Engineer: The starting design is a 75-residue minibinder against a Tubby C-terminal domain-containing protein from Bacillaceae.

Target: MKVYTYKPPKVKSSTKSSNVVNEKGEIVCSFKRTFKYKWNRIADLFLENNYFVQYDIYSVDGSLLYQGTKIPRWGKTQYKIIHTATKEEFHITYLSWQTVSPEMQIASTSTSQTFVVKKDVMERARIYYNDIEIARWDMKMMKLFQSTIQIEESSPIQDPAFFVCFFQCVFYLGN

Starting binder: NHPPTADELVDIGIAILDAQDNAVDAVYADKDLSDDEVEAKTKQVNDLTERLIQIVRPKLFKQIAIELHHHFFNN

In silico complex, binder last:
Amino acid sequence: MKVYTYKPPKVKSSTKSSNVVNEKGEIVCSFKRTFKYKWNRIADLFLENNYFVQYDIYSVDGSLLYQGTKIPRWGKTQYKIIHTATKEEFHITYLSWQTVSPEMQIASTSTSQTFVVKKDVMERARIYYNDIEIARWDMKMMKLFQSTIQIEESSPIQDPAFFVCFFQCVFYLGN
Amino acid sequence: NHPPTADELVDIGIAILDAQDNAVDAVYADKDLSDDEVEAKTKQVNDLTERLIQIVRPKLFKQIAIELHHHFFNN
């Protein structure tokens, strides 16, 4: 099991970069919230800071690894994550009509892999593949939203950048 | 010598938000502050930021509504 930690900015509208570190304290990637247009960031203040959501994840050498976006729509919200090197897309959709205890699916457009995401009542979310928990996210609001990601060796995705992209887009801003 | 354009008002709003972000970081970096002092100063920064944003909001309201309409119906 591999463990990664990060502290997102204290202001949700911030576009500042945040580093993700492994258990040795080594930086493995970084991320920031981005807005397509400057007016999006201003308008979002009046939309609970969670309408125009995009997170960009960078390698230590500055290459863009993933982009995650929120797709607001008539029904339930959807999200999309793009792996920039391969152009693989991951589509995130709700599996239930209830938003109080959300269950979500992550589906790759390039493979047949699907993942189920379950949010606990506390500051925790879990990701399952073939009914096996393969990743976990914990956030501590009392510690400046310090977040921990745990990835099991059985996970078909081992890149912490993918999981950071997902958790920041979907859970950090209040969904 | 002209009234600010919508783009100039947006730039002012962005500068206000960046100043908020930097000020909050500075509050949390100050090791001489207690947790209660950090909370109080952060609230003061956030309250001031809200007041400053309200100054620019009325002049941008129509443009924001137009952009949101396009976003809802063109995505």

How does it sit?

Analyst: Every structure and binding outcome here is a computed prediction, with nothing measured. The binder's first helix lies along the target's helical Lys38, Trp39, Arg41, Ile42 and Leu45, then reaches loop residues including Val11 and Lys16. Binder Asp11, Asp18 and Asp25 form salt bridges with target Lys38, Arg41 and Lys16, respectively. The second helix meets mostly hydrophobic target residues, including Phe46, Tyr51 and Phe52. This design is our template until a better mutant replaces it.

Engineer: In the second helix, binder Ile64 rests against target Ala43. What happens with valine in place of Ile64?

Analyst: Predicted binding is about the same, so the template stays. Valine touches target Ile42, Ala43 and Phe46, while binder Asp21 loses a salt bridge and binder Ile53 leaves Phe46. The gains and losses may cancel.

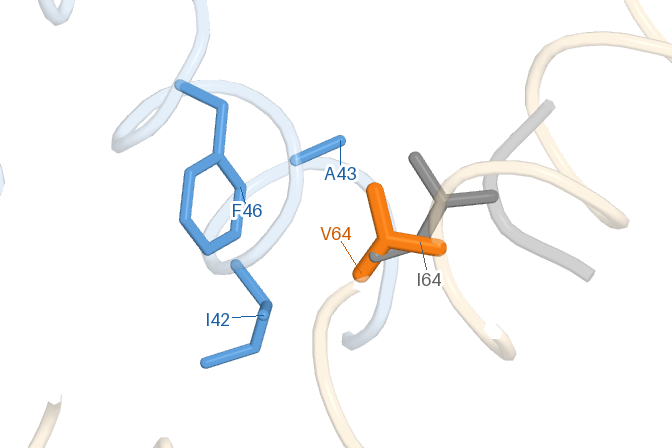
Valine in place of Ile64, with the old side chain gray, the new one orange, and target Ile42, Ala43 and Phe46 blue. Each close-up shows one of several predicted models, with close polar atoms joined by dashes; the text counts only contacts that most of the models share.

Engineer: And leucine in place of Phe72, which meets target Tyr51 near that helix's end?

Analyst: It is expected neither to help nor to hurt. Leucine finds no lasting contact, suggesting that the ring contributes little.

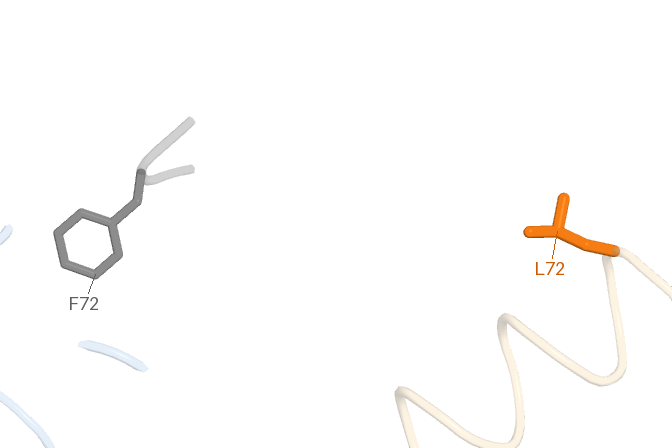
Leucine in place of Phe72, with the old binder laid onto the new pose.

Engineer: Binder Leu68 touches target Trp39 and Phe52. What about phenylalanine in place of Leu68?

Analyst: No real difference is predicted. The ring keeps target Phe52 and exchanges Trp39 for Leu47, apparently an even hydrophobic trade.

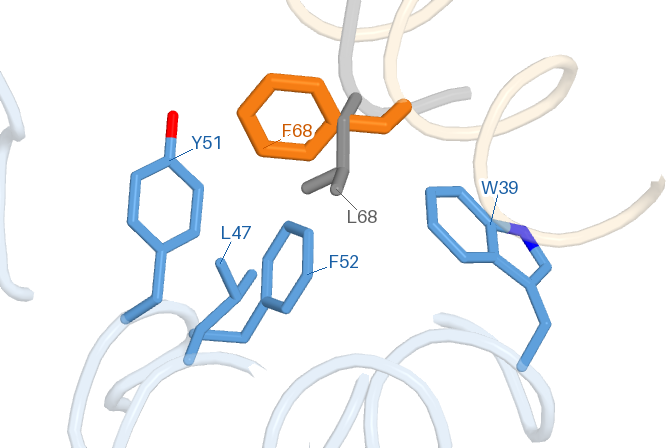
Phenylalanine in place of Leu68, with target Trp39, Leu47, Tyr51 and Phe52.

Engineer: On the first helix, what does lysine in place of Gln20 do? The glutamine lies against target Val11.

Analyst: Modelled binding holds level. Lysine only grazes Val11, while binder Leu60 picks up target Phe46, perhaps compensating.

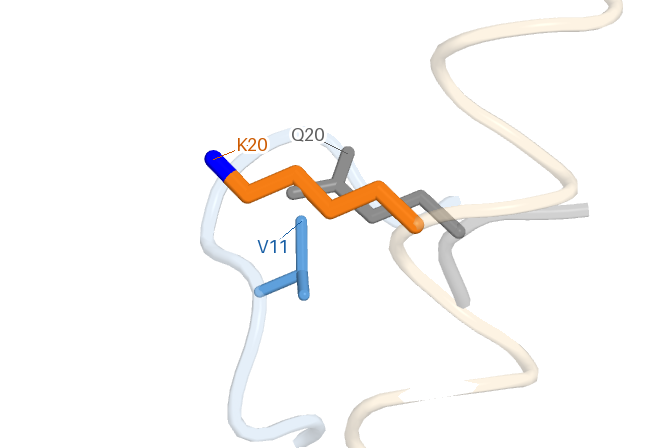
Lysine in place of Gln20, with target Val11.

Engineer: Binder Arg57, in the second helix, leans on target Phe46. How does glutamine in place of Arg57 fare?

Analyst: This mutant is predicted to bind much like the template, which is still the starting design. Glutamine has no stable partner, and binder Ile64 and Glu67 lose target Ala43 and Trp39. Those contacts seem dispensable.

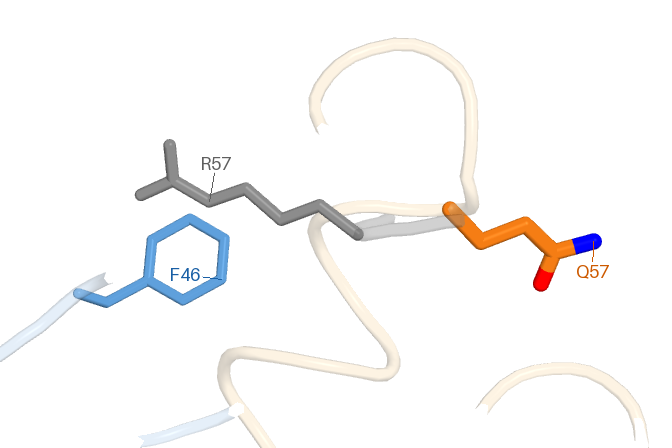
Glutamine in place of Arg57, with target Phe46.

Engineer: In the first helix, binder Ile14 sits among target Lys38, Arg41 and Ile42. What about asparagine in place of Ile14?

Analyst: That change is predicted to improve binding, and the mutant becomes the template. Asparagine keeps the Ile42 contact and hydrogen bonds to target Arg41 and the backbone of Lys38. Its amide probably satisfies polar groups that isoleucine can only cover, outweighing a lost salt bridge between binder Asp21 and target Lys16.

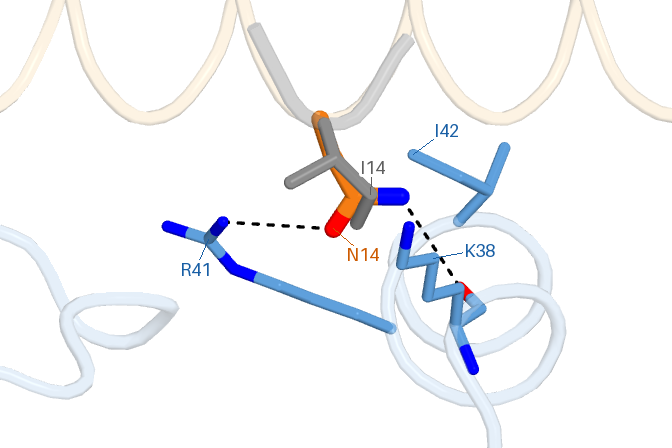
Asparagine in place of Ile14, with target Lys38, Arg41 and Ile42.

Engineer: One turn along, binder Leu17 contacts target Arg41 and Leu45. What follows from glutamate in place of Leu17?

Analyst: It is predicted to impair binding severely, so leucine stays. The mutant cannot be placed reliably, leaving its contacts unknown. A plausible cause is the cost of burying a charge beside target Leu45, even with an arginine nearby.

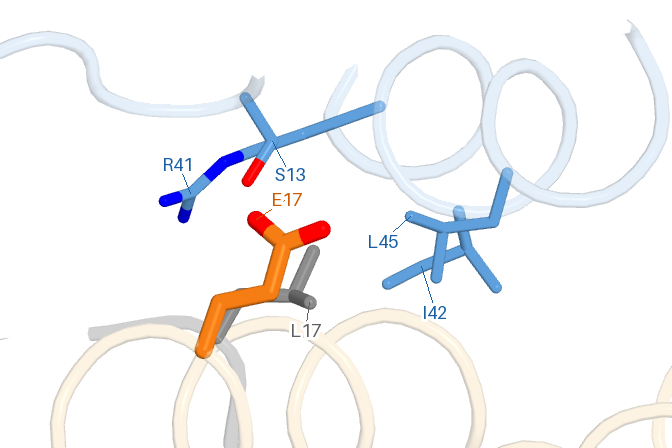
Glutamate in place of Leu17, laid onto the earlier design's pose, with target Ser13, Arg41, Ile42 and Leu45.

Engineer: And leucine in place of Pro4, a binder loop residue with no regular target contact?

Analyst: Expected binding hardly moves. Leucine does not engage the target either, which likely explains why.

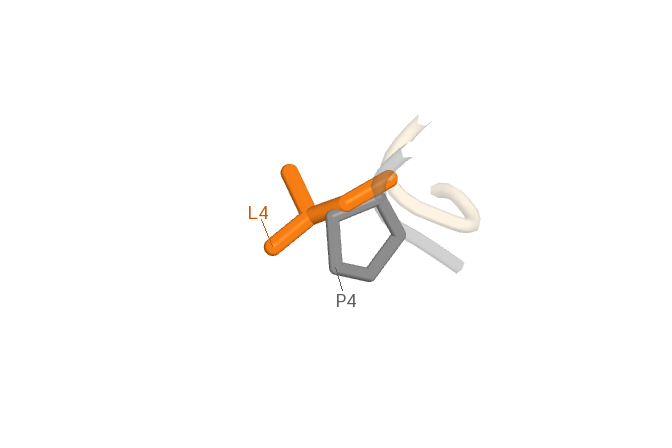
Leucine in place of Pro4 in the binder.

Engineer: Binder Phe72 now just brushes target Tyr51 and Trp74. What about lysine in place of Phe72?

Analyst: The prediction is essentially unchanged. Lysine holds no contact, and binder His71 loses its hydrogen bond to target Tyr51, while binder Leu60 and Leu68 gain target Ile42 and Trp39. As with leucine, this position seems to matter little.

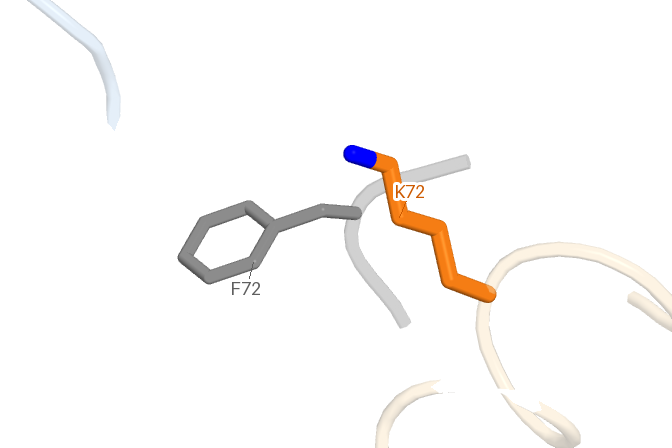
Lysine in place of Phe72, with the old binder laid onto the new pose.

Engineer: In this template, binder Leu68 touches only target Phe52. How does phenylalanine in place of Leu68 do here?

Analyst: It is predicted to bind about as well, and is not kept. The ring meets target Tyr51 and Phe52, but binder His71 loses its hydrogen bond, possibly offsetting the added contact.

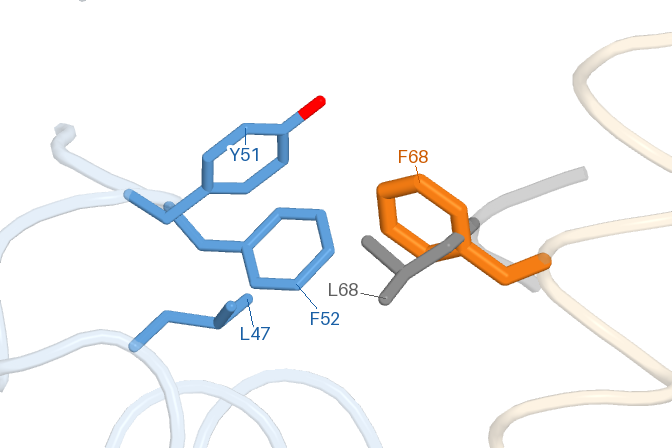
Phenylalanine in place of Leu68, with target Leu47, Tyr51 and Phe52.

Engineer: Binder Arg57 still lies against target Phe46. What about leucine in place of Arg57?

Analyst: This is expected to help, and it joins Asn14 in the template. Leucine keeps the Phe46 contact, binder Asn14 adds a backbone hydrogen bond with target Arg41, and binder Leu68 regains target Trp39. Since glutamine makes no difference here, removing the charge seems insufficient. A fully nonpolar side chain probably suits the aromatic ring better.

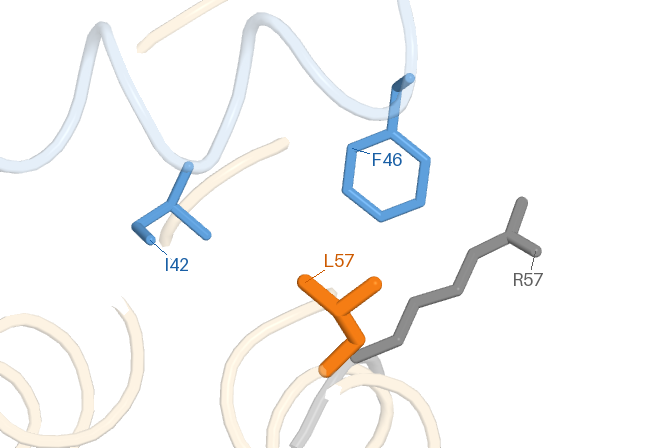
Leucine in place of Arg57, with target Ile42 and Phe46.

Engineer: Binder Asp21, in the first helix, hydrogen bonds to target Ser14 and touches Lys16. And glutamate in place of Asp21?

Analyst: Predicted binding is similar, so aspartate stays. Glutamate keeps both partners and reaches target Val11, and the pose shifts. Binder Glu50 and Ile53 gain packing while binder Leu17, Ile64 and Glu67 lose some, apparently for no net benefit.

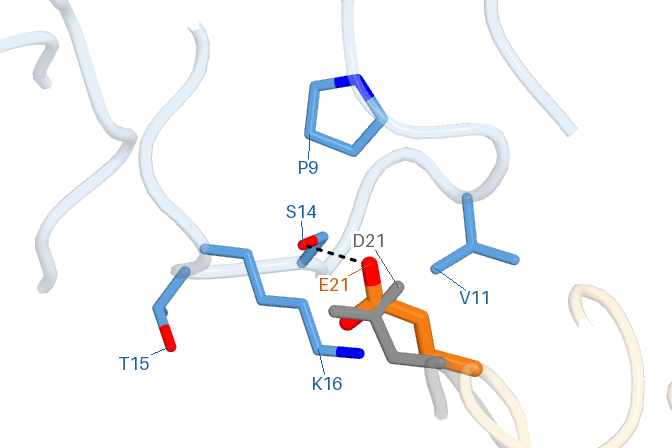
Glutamate in place of Asp21, with target Pro9, Val11, Ser14, Thr15 and Lys16.

Engineer: What about glutamate in place of Asp18, the binder's salt bridge partner for target Arg41?

Analyst: The mutant is predicted to bind more weakly and is set aside. Glutamate scarcely contacts Arg41, and binder Asn14 loses both hydrogen bonds to that arginine. Binder Ile64 also leaves target Ala43, though binder Asp21 recovers its salt bridge. With the charge unchanged, the extra length probably upsets the network around Arg41.

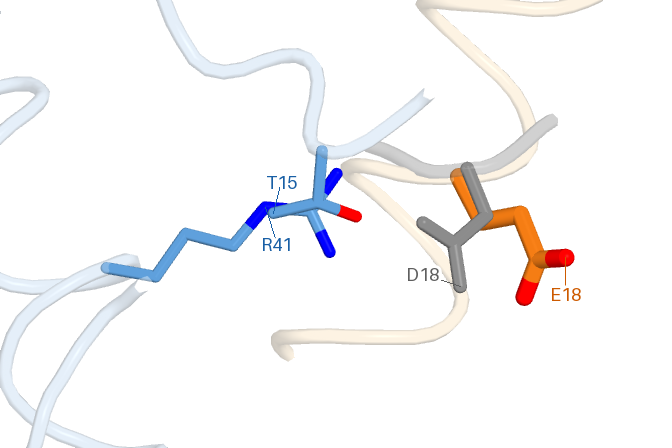
Glutamate in place of Asp18, with target Thr15 and Arg41.

Engineer: Binder Gly13, in the first helix, hardly reaches target Ile42. What does leucine in place of Gly13 do?

Analyst: It is predicted to bind more tightly, making this mutant the template. Leucine settles against Ile42. Binder Ala6 now meets target Trp39, and binder Asp7 bonds with target Lys38 and Trp39, while binder Ile64, Glu67 and Leu68 give up earlier contacts. Leucine likely fills a gap, and may also steady the helix better than flexible glycine.

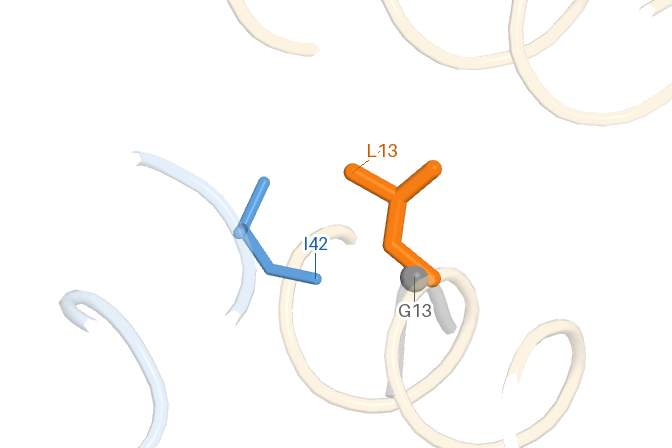
Leucine in place of Gly13, with target Ile42.

Engineer: And tryptophan in place of Gln20, which still touches target Val11?

Analyst: Little effect is expected, so the template stands. Tryptophan rests on the same valine, and binder Asp25 gains a salt bridge with target Lys10. The contacts don't explain why that brings no benefit.

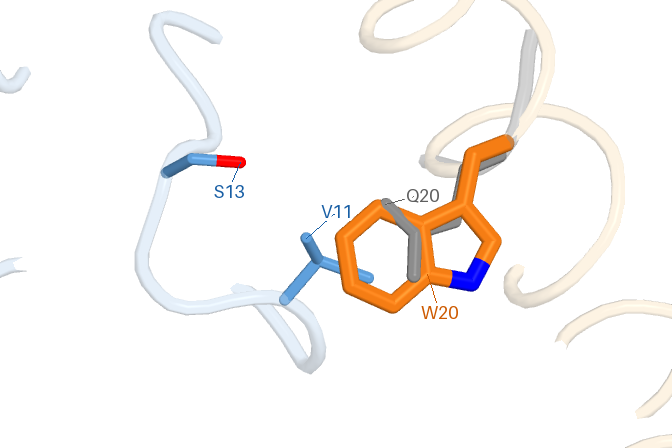
Tryptophan in place of Gln20, with target Val11 and Ser13.

Engineer: Which design comes out best overall?

Analyst: The one with leucine in place of Gly13, asparagine in place of Ile14 and leucine in place of Arg57. It is predicted to bind far more tightly than the start, and its interface is modelled with confidence.

Final binder: NHPPTADELVDILNAILDAQDNAVDAVYADKDLSDDEVEAKTKQVNDLTERLIQIVLPKLFKQIAIELHHHFFNN

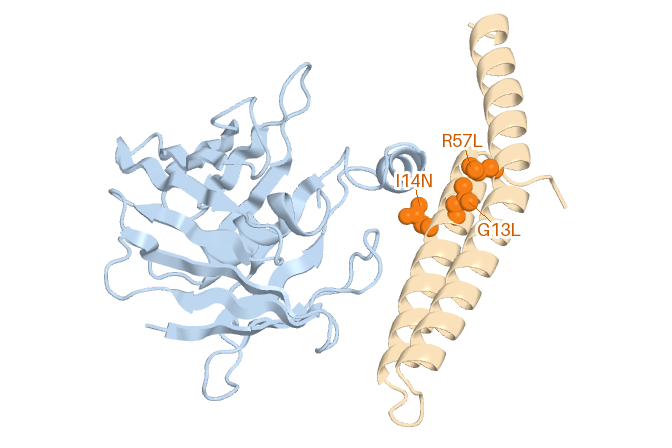
The whole final complex, with the target pale blue, the binder pale orange and the side chains that differ from the start as orange spheres.

Engineer: So what does this target want from a binder?

Analyst: The predictions favor a first helix that matches both the greasy and the polar parts of the target surface from Lys38 to Leu45. Binder positions 13 and 17 suit leucines, covering target Ile42 and Leu45. Beside them, the binder's short polar Asn14 and Asp18 hold target Arg41. On the second helix, nonpolar Leu57 is favored against target Phe46.

Binder Asp7, Asp11 and Asp25 pair with target lysines, and binder Val10, Val24 and Tyr28 add packing, though no mutant tests them. Binder positions 4, 20, 21, 64, 68 and 72 tolerate the changes tried without predicted gain. The predictions argue against putting a negative charge at position 17 or lengthening the acid at position 18.